# Editing a minibinder against a Tupanvirus putative ORFan

The target was a putative ORFan protein from Tupanvirus, possibly a single domain of it.

Target sequence: MYDTYYPCYVPQTCSNLSFSKGDTGPPGPQGPRGDPGASTLLVNSGIYGTAGTIYTQYLKSGITFTFKRNATGQYNFTMTGANTMALGYLSLMSSQPLFANFGTFTTTTASTTGTIFVWDTTSTPTDPGILFLQLVQAS

Starting minibinder: LDVKEFKELIKDLDNEFVKKMIENQIDQAQKFVEKNNLSEKQIKQIQKMLKEAIEKQVEAVKKKDYRKLTFLGFPDIQ

Here is the predicted structure of the unmutated complex.
């Protein structure tokens, strides 16, 4: 995993992924590249910041996922059907420096839910071009 | 979790805002590992994932390319 080009984790161009370039959807981060026995990709989804339009590029069979914009720089997600230990990767595509972090991120036996905040260098809530979320099961 | 390695990666980082974000990421990872009785393989995988995330975050700050910062988050498992 020391590939110098790991597009989903690096604030570089995720649009350079040849897999994403072949699809009609937005260029987005790809999940872990199918590492056998290491982790399982559950969700790979993006939400357009101002429009709140969702594109879910991957959803594992049996998983239900919702993603929505609540307010400027504030997003909510819910996943059901996975039974534990999903980690979350956030990435952004934006024309300006922006930051993101989970506000809440909670897993129960029934669901994984969370909020995500996005803000600029002055701590002002701000929408990105796209916010990407990947949920990955580590077991 | 080898927190000393992560602290070394960020010790010279001159962006306080990103440095605090990385420190919080490390703290959340540590709490997650301590709380959830993970196997040695799971802990090593989390260590690897976190190191890679921090290296990319540090690189983004050094190049002042904040447009695509990433963050690895850990759930509170109820």
């Amino acid at each position: 995993m020391y590939d110098t080009y790991y597009p989903c984790y690096v604030p570089q161009t995720c649009s350079n992924l040849s897999f994403s370039k072949g699809d009609t959807g937005p260029p987005g981060p790809q999940g872990p590249r199918g590492d056998p026995g290491a982790s399982t990709l559950l969700v790979n989804s993006g939400i357009y910041g101002t429009a709140g339009t969702i594109y879910t590029q991957y959803l594992k069979s049996g998983i239900t996922f919702t993603f929505k914009r609540n307010a400027t720089g504030q997003y909510n997600f819910t996943m059901t059907g996975a039974n534990t230990m999903a980690l979350g990767y956030l990435s952004l595509m934006s024309s300006q420096p922006l930051f993101a972090n989970f506000g809440t991120f909670t897993t129960t036996t029934a669901s994984t839910t969370g909020t995500i905040f996005v803000w600029d260098t002055t701590s002002t809530p701000t929408d990105p071009g796209i916010l990407f979320l990947q949920l990955v099961q580590a077991s | 979790l080898d927190v000393k390695e992560f602290k070394e990666l960020i010790k010279d980082l001159d962006n306080e805002f990103v440095k605090k974000m990385i420190e919080n990421q490390i703290d959340q990872a540590q709490k997650f590992v301590e709380k959830n009785n993970l196997s040695e393989k799971q802990i090593k995988q989390i260590q690897k994932m976190l190191k890679e995330a921090i290296e990319k975050q540090v690189e983004a700050v050094k190049k002042k390319d904040y447009r695509k910062l990433t963050f690895l988050g850990f759930p509170d498992i109820q």

All structures and binding outcomes below were computed, and none was measured experimentally.

## Trial 1: I77T

Ile77, in the binder's C-terminal loop, packed against target Met85. I77T underperformed the parent sequence (the best design so far, here the starting one) in predicted binding and was dropped. The variant could not be placed on the target with confidence. Threonine keeps isoleucine's branched shape but is smaller and polar, which probably suited the methionine less well.

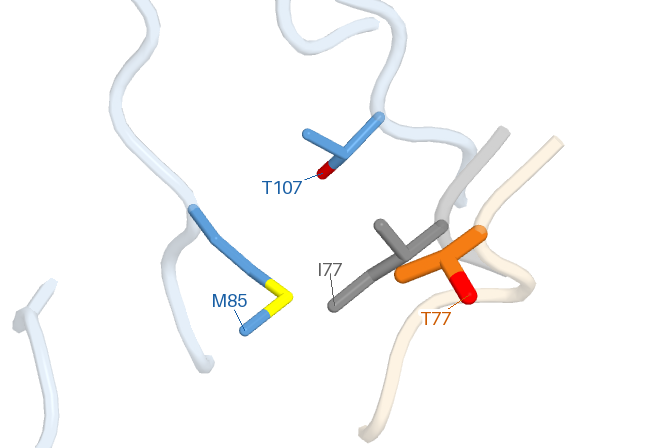
I77T near target Met85 and Thr107, with the old side chain gray, the new one orange and target residues blue. Each close-up shows one of several predicted models, with close polar atoms joined by dashes; only those that persist from model to model count as bonds in the text.

## Trial 2: Q42S

Gln42, in the binder's third helix, grazed target Met85, Ala138 and Ser139. With Q42S in place, predicted binding fell, and the parent sequence was kept. No reliable binding mode emerged. Serine may have been too short to cover this patch, or less favorable to the helix.

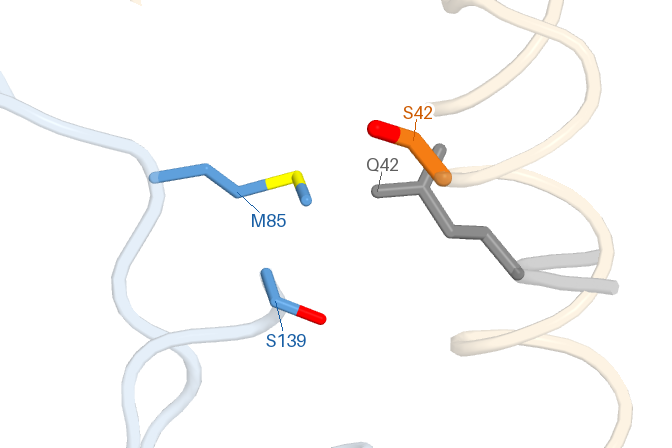
Q42S beside target Met85 and Ser139.

## Trial 3: P75V

Binder Pro75, in the C-terminal loop, rested on target Ala86, Leu87 and Phe105. After P75V, the binder showed a large loss in predicted affinity, and the edit was discarded. The position of the variant was uncertain. Since valine is also nonpolar, the proline ring probably supplied a particular fit, or a backbone restraint that positioned its neighbors against the target.

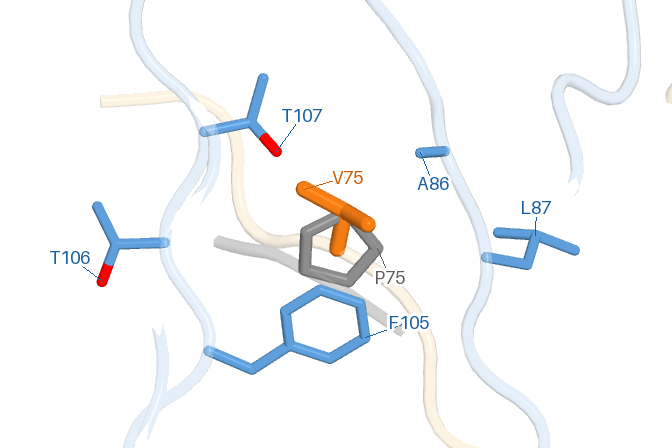
P75V laid onto the earlier design's pose, with target Ala86, Leu87, Phe105, Thr106 and Thr107.

## Trial 4: M21E and R67V

Met21, in the binder's second helix, brushed target Ala100, while binder loop residue Arg67 lightly touched the target from Leu92 to Gln96. The computed outcome for engagement of the target was essentially no change, and neither edit was kept.

In a shifted pose, Glu21 grazed target Trp119 and Val67 packed on target Ser94. Binder Met49 gained packing on target Val136 and a backbone hydrogen bond to Tyr89. Both original side chains may have contributed little, although opposing effects could also have cancelled.

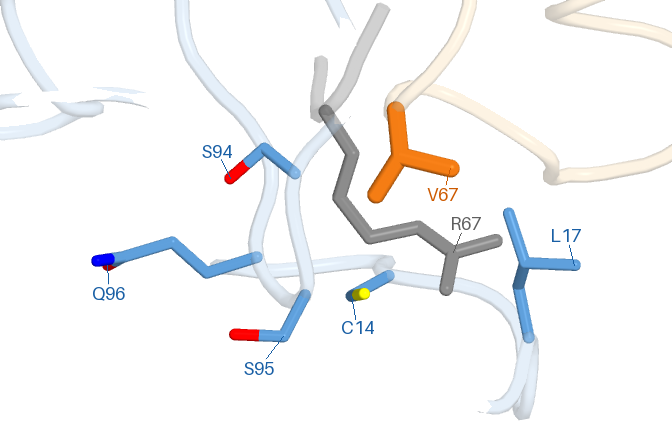
R67V with target Cys14, Leu17, Ser94, Ser95 and Gln96.

## Trial 5: I46V and F74W

Ile46, in the binder's third helix, made marginal contact with target Leu87, and binder loop residue Phe74 packed against the same leucine. The pair underperformed the parent sequence in predicted binding and was rejected. Its placement was unreliable. The larger tryptophan may have crowded Leu87, or valine may have loosened the packing nearby, but the two effects could not be separated.

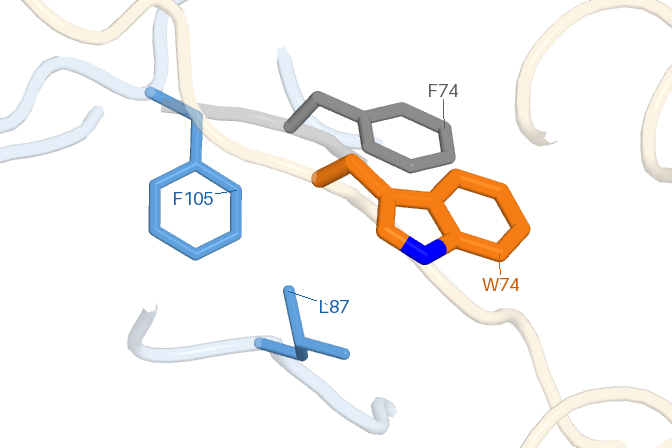
F74W near target Leu87 and Phe105.

## Trial 6: R67S

Binder Arg67 skimmed the target segment from Leu92 to Gln96. With R67S in place, predicted binding stayed about level, and the parent sequence stood. The binder repositioned, leaving Ser67 in faint contact with target Leu92. As in trial 4, the arginine's length and charge appeared dispensable.

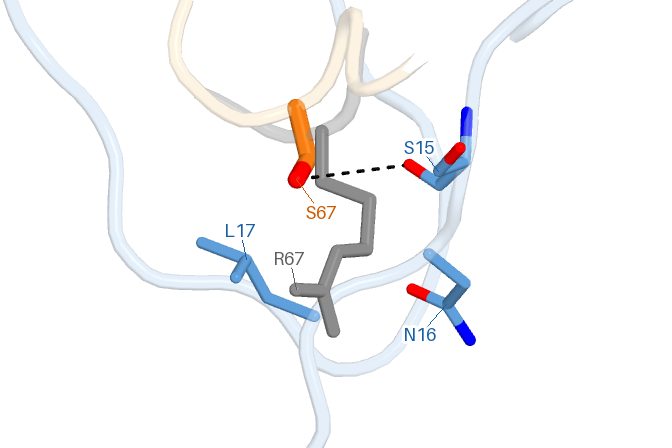
R67S, with the old binder laid onto the new pose, near target Ser15, Asn16 and Leu17.

## Trial 7: Q42R and Q78H

Binder Gln42 lay lightly against target Met85, Ala138 and Ser139. The binder's last residue, Gln78, packed on target Thr106 and formed a backbone hydrogen bond with Thr107. After both edits, the binder showed a loss in predicted affinity, so neither was retained.

The modelled complex was too uncertain to assign contacts. A charge beside the nonpolar Met85, or a rigid ring against the target's threonine-rich strand, could each have been responsible.

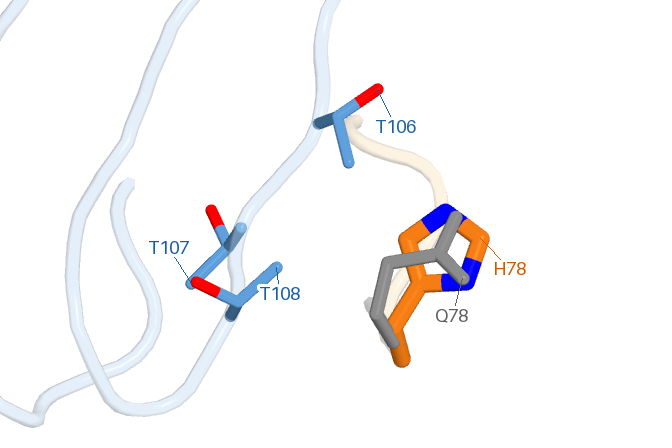
Q78H alongside target Thr106, Thr107 and Thr108.

## Trial 8: Q42M

Binder Gln42 made only glancing contact with target Met85, Ala138 and Ser139. The computed outcome of Q42M for target engagement was no appreciable change, and the edit was set aside.

Met42 packed against target Met85 and Ala138, as suited a nonpolar chain. The pose also moved: binder Lys41 met target Gly37, while binder Val18 left target Phe99. These changes may have offset each other. Alongside trial 2, this suggested that a long, uncharged side chain served position 42 better than a short one.

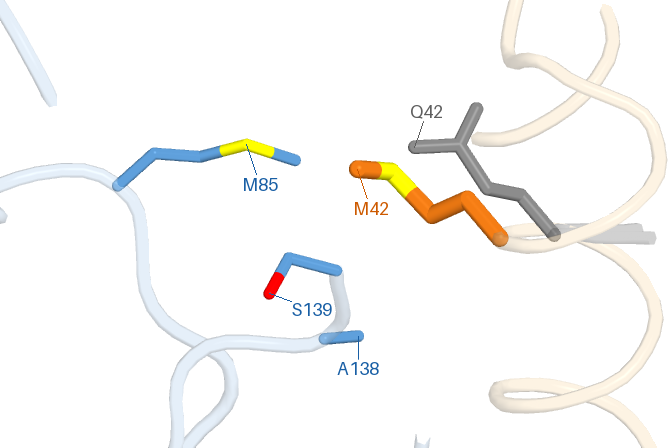
Q42M with target Met85, Ala138 and Ser139.

## Trial 9: K68E and L72I

Binder loop residue Lys68 grazed target Leu92, and Leu72, in the binder's short strand, packed on target Tyr89. The pair roughly matched the parent sequence in predicted binding and was not adopted.

Glu68 lightly touched target Tyr2, Leu92 and Met93, and Ile72 stayed on Tyr89. Binder Met49 gained a backbone hydrogen bond to Tyr89 and packing on target Val136. Binder Phe71 settled on target Leu90, while binder Val18 lost target Phe99. The charge reversal was probably tolerated because it was peripheral, and isoleucine preserved a nonpolar partner for the tyrosine.

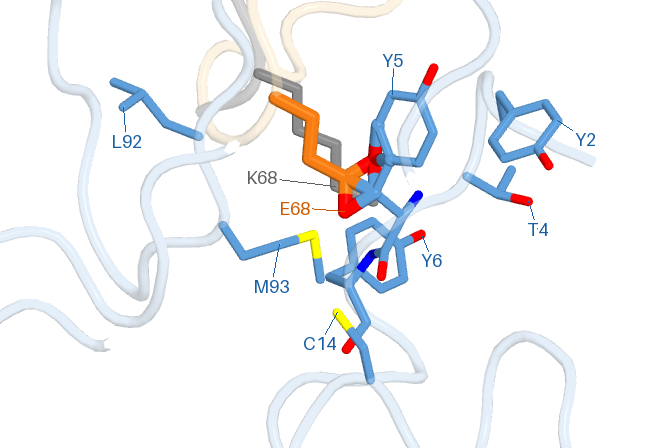
K68E with target residues including Tyr2, Leu92 and Met93.

## Trial 10: T70I

Thr70, just before the binder's strand, packed against target Ser91. With T70I in place, predicted binding rose, and this variant became the parent sequence.

The pose shifted, Ile70 packed on target Pro32, and binder Phe71 gained side-chain packing on target Leu90. Isoleucine retains threonine's preference for an extended backbone while adding nonpolar surface, which may have seated the strand more closely against the target.

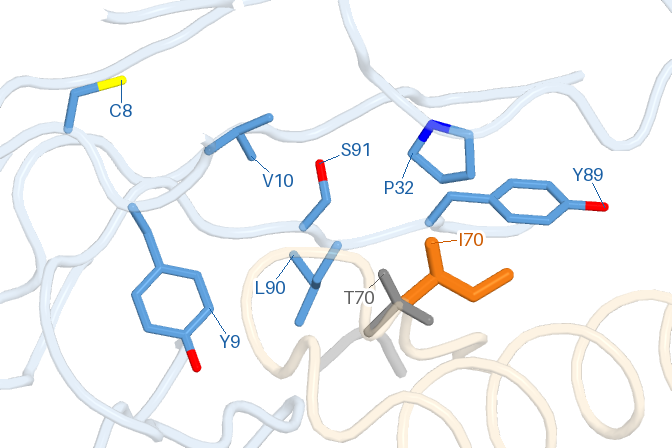
T70I with target residues including Pro32, Tyr89, Leu90 and Ser91.

## Trial 11: F17T and F71E

Phe17, in the binder's second helix, packed on target Phe99. Binder strand residue Phe71 formed a backbone hydrogen bond with target Leu90 and packed on Leu90, Phe99 and Ala100. After both edits, the binder showed a large loss in predicted affinity, and the pair was discarded.

No dependable pose was obtained. Placing a charged glutamate in this hydrophobic patch was a plausible cause, although the loss of the ring at position 17 may have contributed.

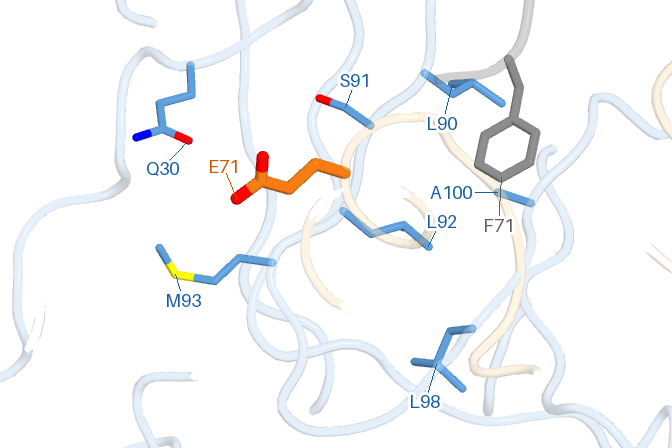
F71E laid onto the earlier design's pose, with target residues including Leu90, Leu92, Leu98 and Ala100.

## Trial 12: L72M

Leu72, in the binder's strand, lay against target Tyr89. The computed outcome of L72M for target engagement was an improvement, and the edit joined T70I in the parent sequence.

Met72 still packed on Tyr89. Binder Phe71 additionally reached target Leu92, while binder Ile70 lost its packing on target Pro32. Unlike leucine or the isoleucine of trial 9, methionine is unbranched, and its flexibility may have accommodated the tyrosine ring while letting Phe71 sit deeper.

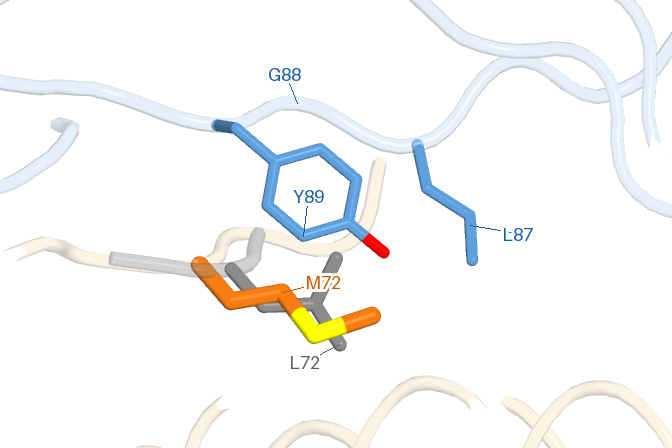
L72M next to target Leu87, Gly88 and Tyr89.

## Trial 13: N36M and D65L

Asn36 and Asp65 lay in binder loops, and neither made steady contact with the target. The pair underperformed the parent sequence by a wide margin in predicted binding and was dropped.

In an altered pose, Met36 packed on target Met85 and Leu65 still had no steady partner. Binder Lys48 formed a salt bridge with target Asp35, but binder Phe71 lost target Leu92. These contacts did not readily explain so large a loss. Asparagine and aspartate often stabilize turns, so either edit may have disturbed the binder's own shape.

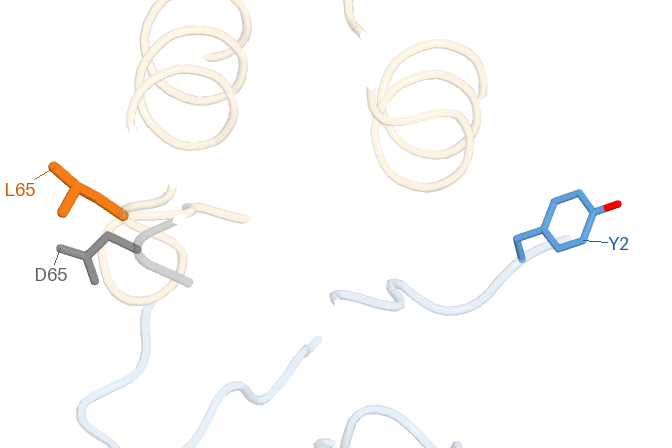
D65L with target Tyr2.

## Trial 14: F71I

Binder Phe71 packed on target Leu90, Leu92, Phe99 and Ala100, and its backbone was hydrogen-bonded to Leu90. With F71I in place, predicted binding fell, and phenylalanine was retained.

Ile71 kept the backbone bond but none of the side-chain packing. The binder shifted, bringing its Ile70 onto target Tyr89. Together with trial 11, this suggested that the patch needed the reach and broad face of a ring, and that hydrophobicity alone was insufficient.

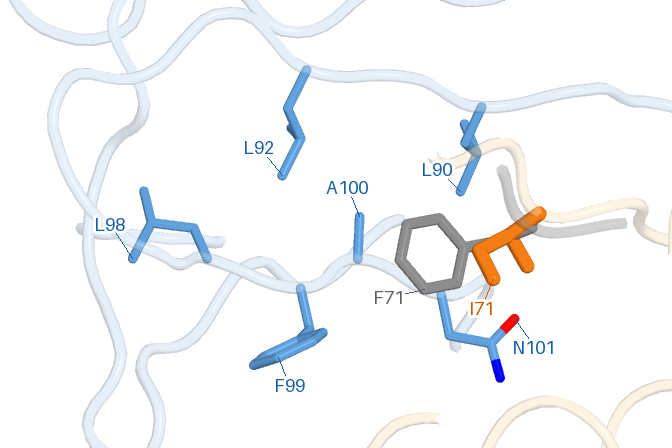
F71I among target residues including Leu90, Leu92, Phe99 and Ala100.

## Trial 15: F17K and K41R

Binder Phe17 rested on target Phe99, whereas Lys41, in the binder's third helix, had no steady target contact. After both edits, the binder showed a gain in predicted affinity, and both entered the parent sequence.

Lys17 still packed on Phe99 and added a hydrogen bond to the backbone of target Thr121. Arg41 only brushed target Ser139. Lysine can lay its hydrocarbon chain on a ring while its amine reaches a carbonyl, which the short threonine of trial 11 could not readily do. This may explain the gain, but neither edit was tested alone.

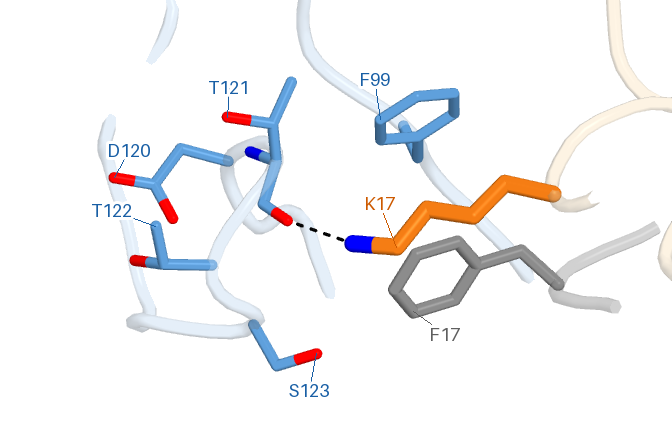
F17K with target Phe99 and the loop from Asp120 to Ser123.

## Trial 16: R67S and D76N

Binder Arg67 now packed on target Ser94, and Asp76, in the binder's C-terminal loop, formed backbone hydrogen bonds with target Phe105 and Thr107. The computed outcome for target engagement was little or no change, and the parent sequence was kept. Ser67 merely grazed target Leu92, while Asn76 preserved the backbone bonds. The contact with Ser94 therefore seemed to matter little.

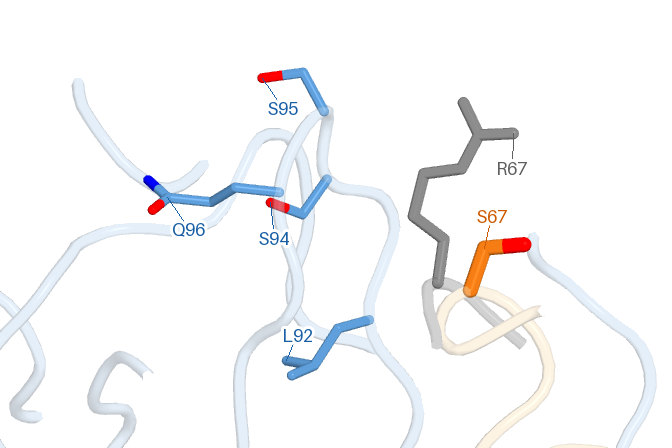
R67S near target Leu92, Ser94, Ser95 and Gln96.

## Trial 17: D76N

Binder Asp76 engaged target Phe105 and Thr107 through its backbone. D76N alone approximately matched the parent sequence in predicted binding and was not carried forward. Asn76 made the same hydrogen bonds. Because these involved main-chain atoms, removing the charge from a side chain of similar shape apparently had little effect.

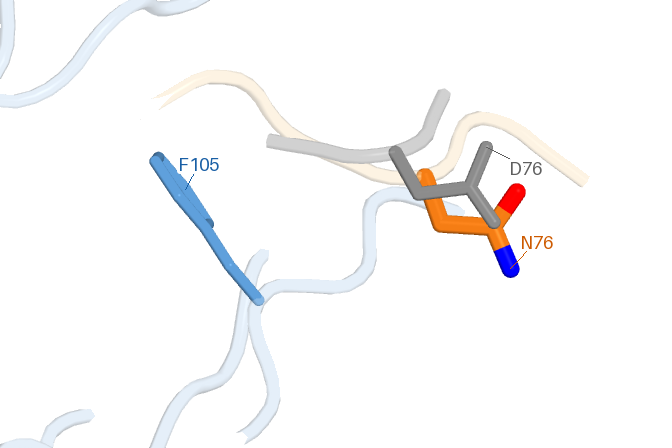
D76N beside target Phe105.

## Trial 18: M49N and I77P

Met49, in the binder's third helix, packed on target Leu87, Tyr89 and Val136. Binder Ile77 by now only skimmed target Met85 and Thr107. With both edits in place, predicted binding fell sharply, and they were rejected.

Asn49 made only faint contacts with target Pro32, Arg33, Gly34, Ser39 and Tyr89, and Pro77 grazed target Thr107. The short, polar asparagine probably left a hydrophobic patch uncovered. Proline may also have strained the backbone between binder Asp76 and Gln78, so the loss could not be assigned to one edit.

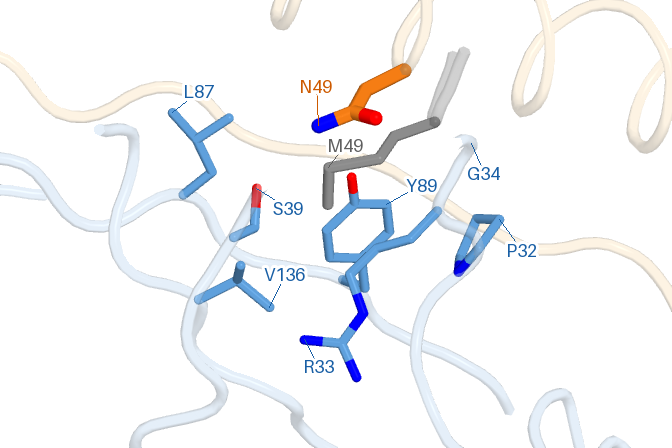
M49N with target residues including Ser39, Leu87, Tyr89 and Val136.

## The final design

The best design, from trial 15, carried F17K, K41R, T70I and L72M. Its predicted binding was far better than that of the starting design, and its interface was modelled with confidence.

Final sequence: LDVKEFKELIKDLDNEKVKKMIENQIDQAQKFVEKNNLSERQIKQIQKMLKEAIEKQVEAVKKKDYRKLIFMGFPDIQ

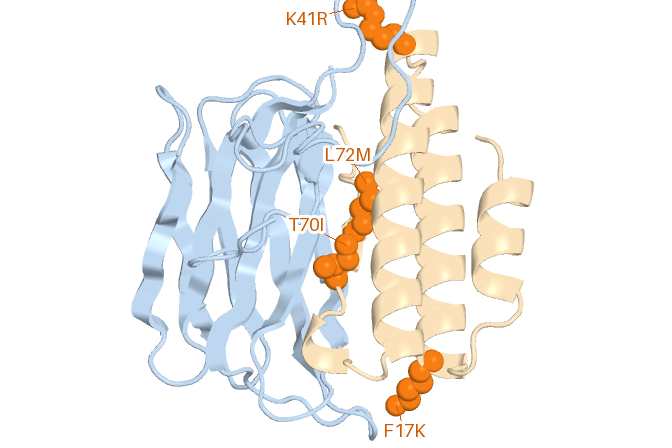
The final complex, with the target pale blue, the binder pale orange and side chains that differ from the start shown as orange spheres.

## What the predictions favored

The predictions favored a binder that paired its backbone with the target's strands and covered the adjoining nonpolar surface. Binder Phe71 and Gly73 were hydrogen-bonded to target Leu90 and Gly88, Asp76 to target Phe105 and Thr107, and Gln78 to Thr107.

Along that segment, the preferred side chains were isoleucine at position 70, an aromatic ring at 71 for target Leu90, Leu92, Phe99 and Ala100, flexible methionine at 72 for target Tyr89, and proline at 75 for target Ala86, Leu87 and Phe105. Binder Phe32, Met49 and Phe74 supplied hydrophobic cover around target Leu87. Binder Lys17, Met21 and Leu69 covered target Phe99, with the lysine also reaching the target's Thr121 backbone, although its benefit was seen only together with Arg41.

Positions 67 and 76 tolerated the edits tried, and position 42 accepted methionine. The predictions argued against isoleucine at 71, valine at 75, serine at 42 and threonine at 77. Paired edits also cautioned against a charge at 71, a short polar residue at 49, added bulk at 74, and hydrophobic replacements for the binder's loop residues Asn36 and Asp65.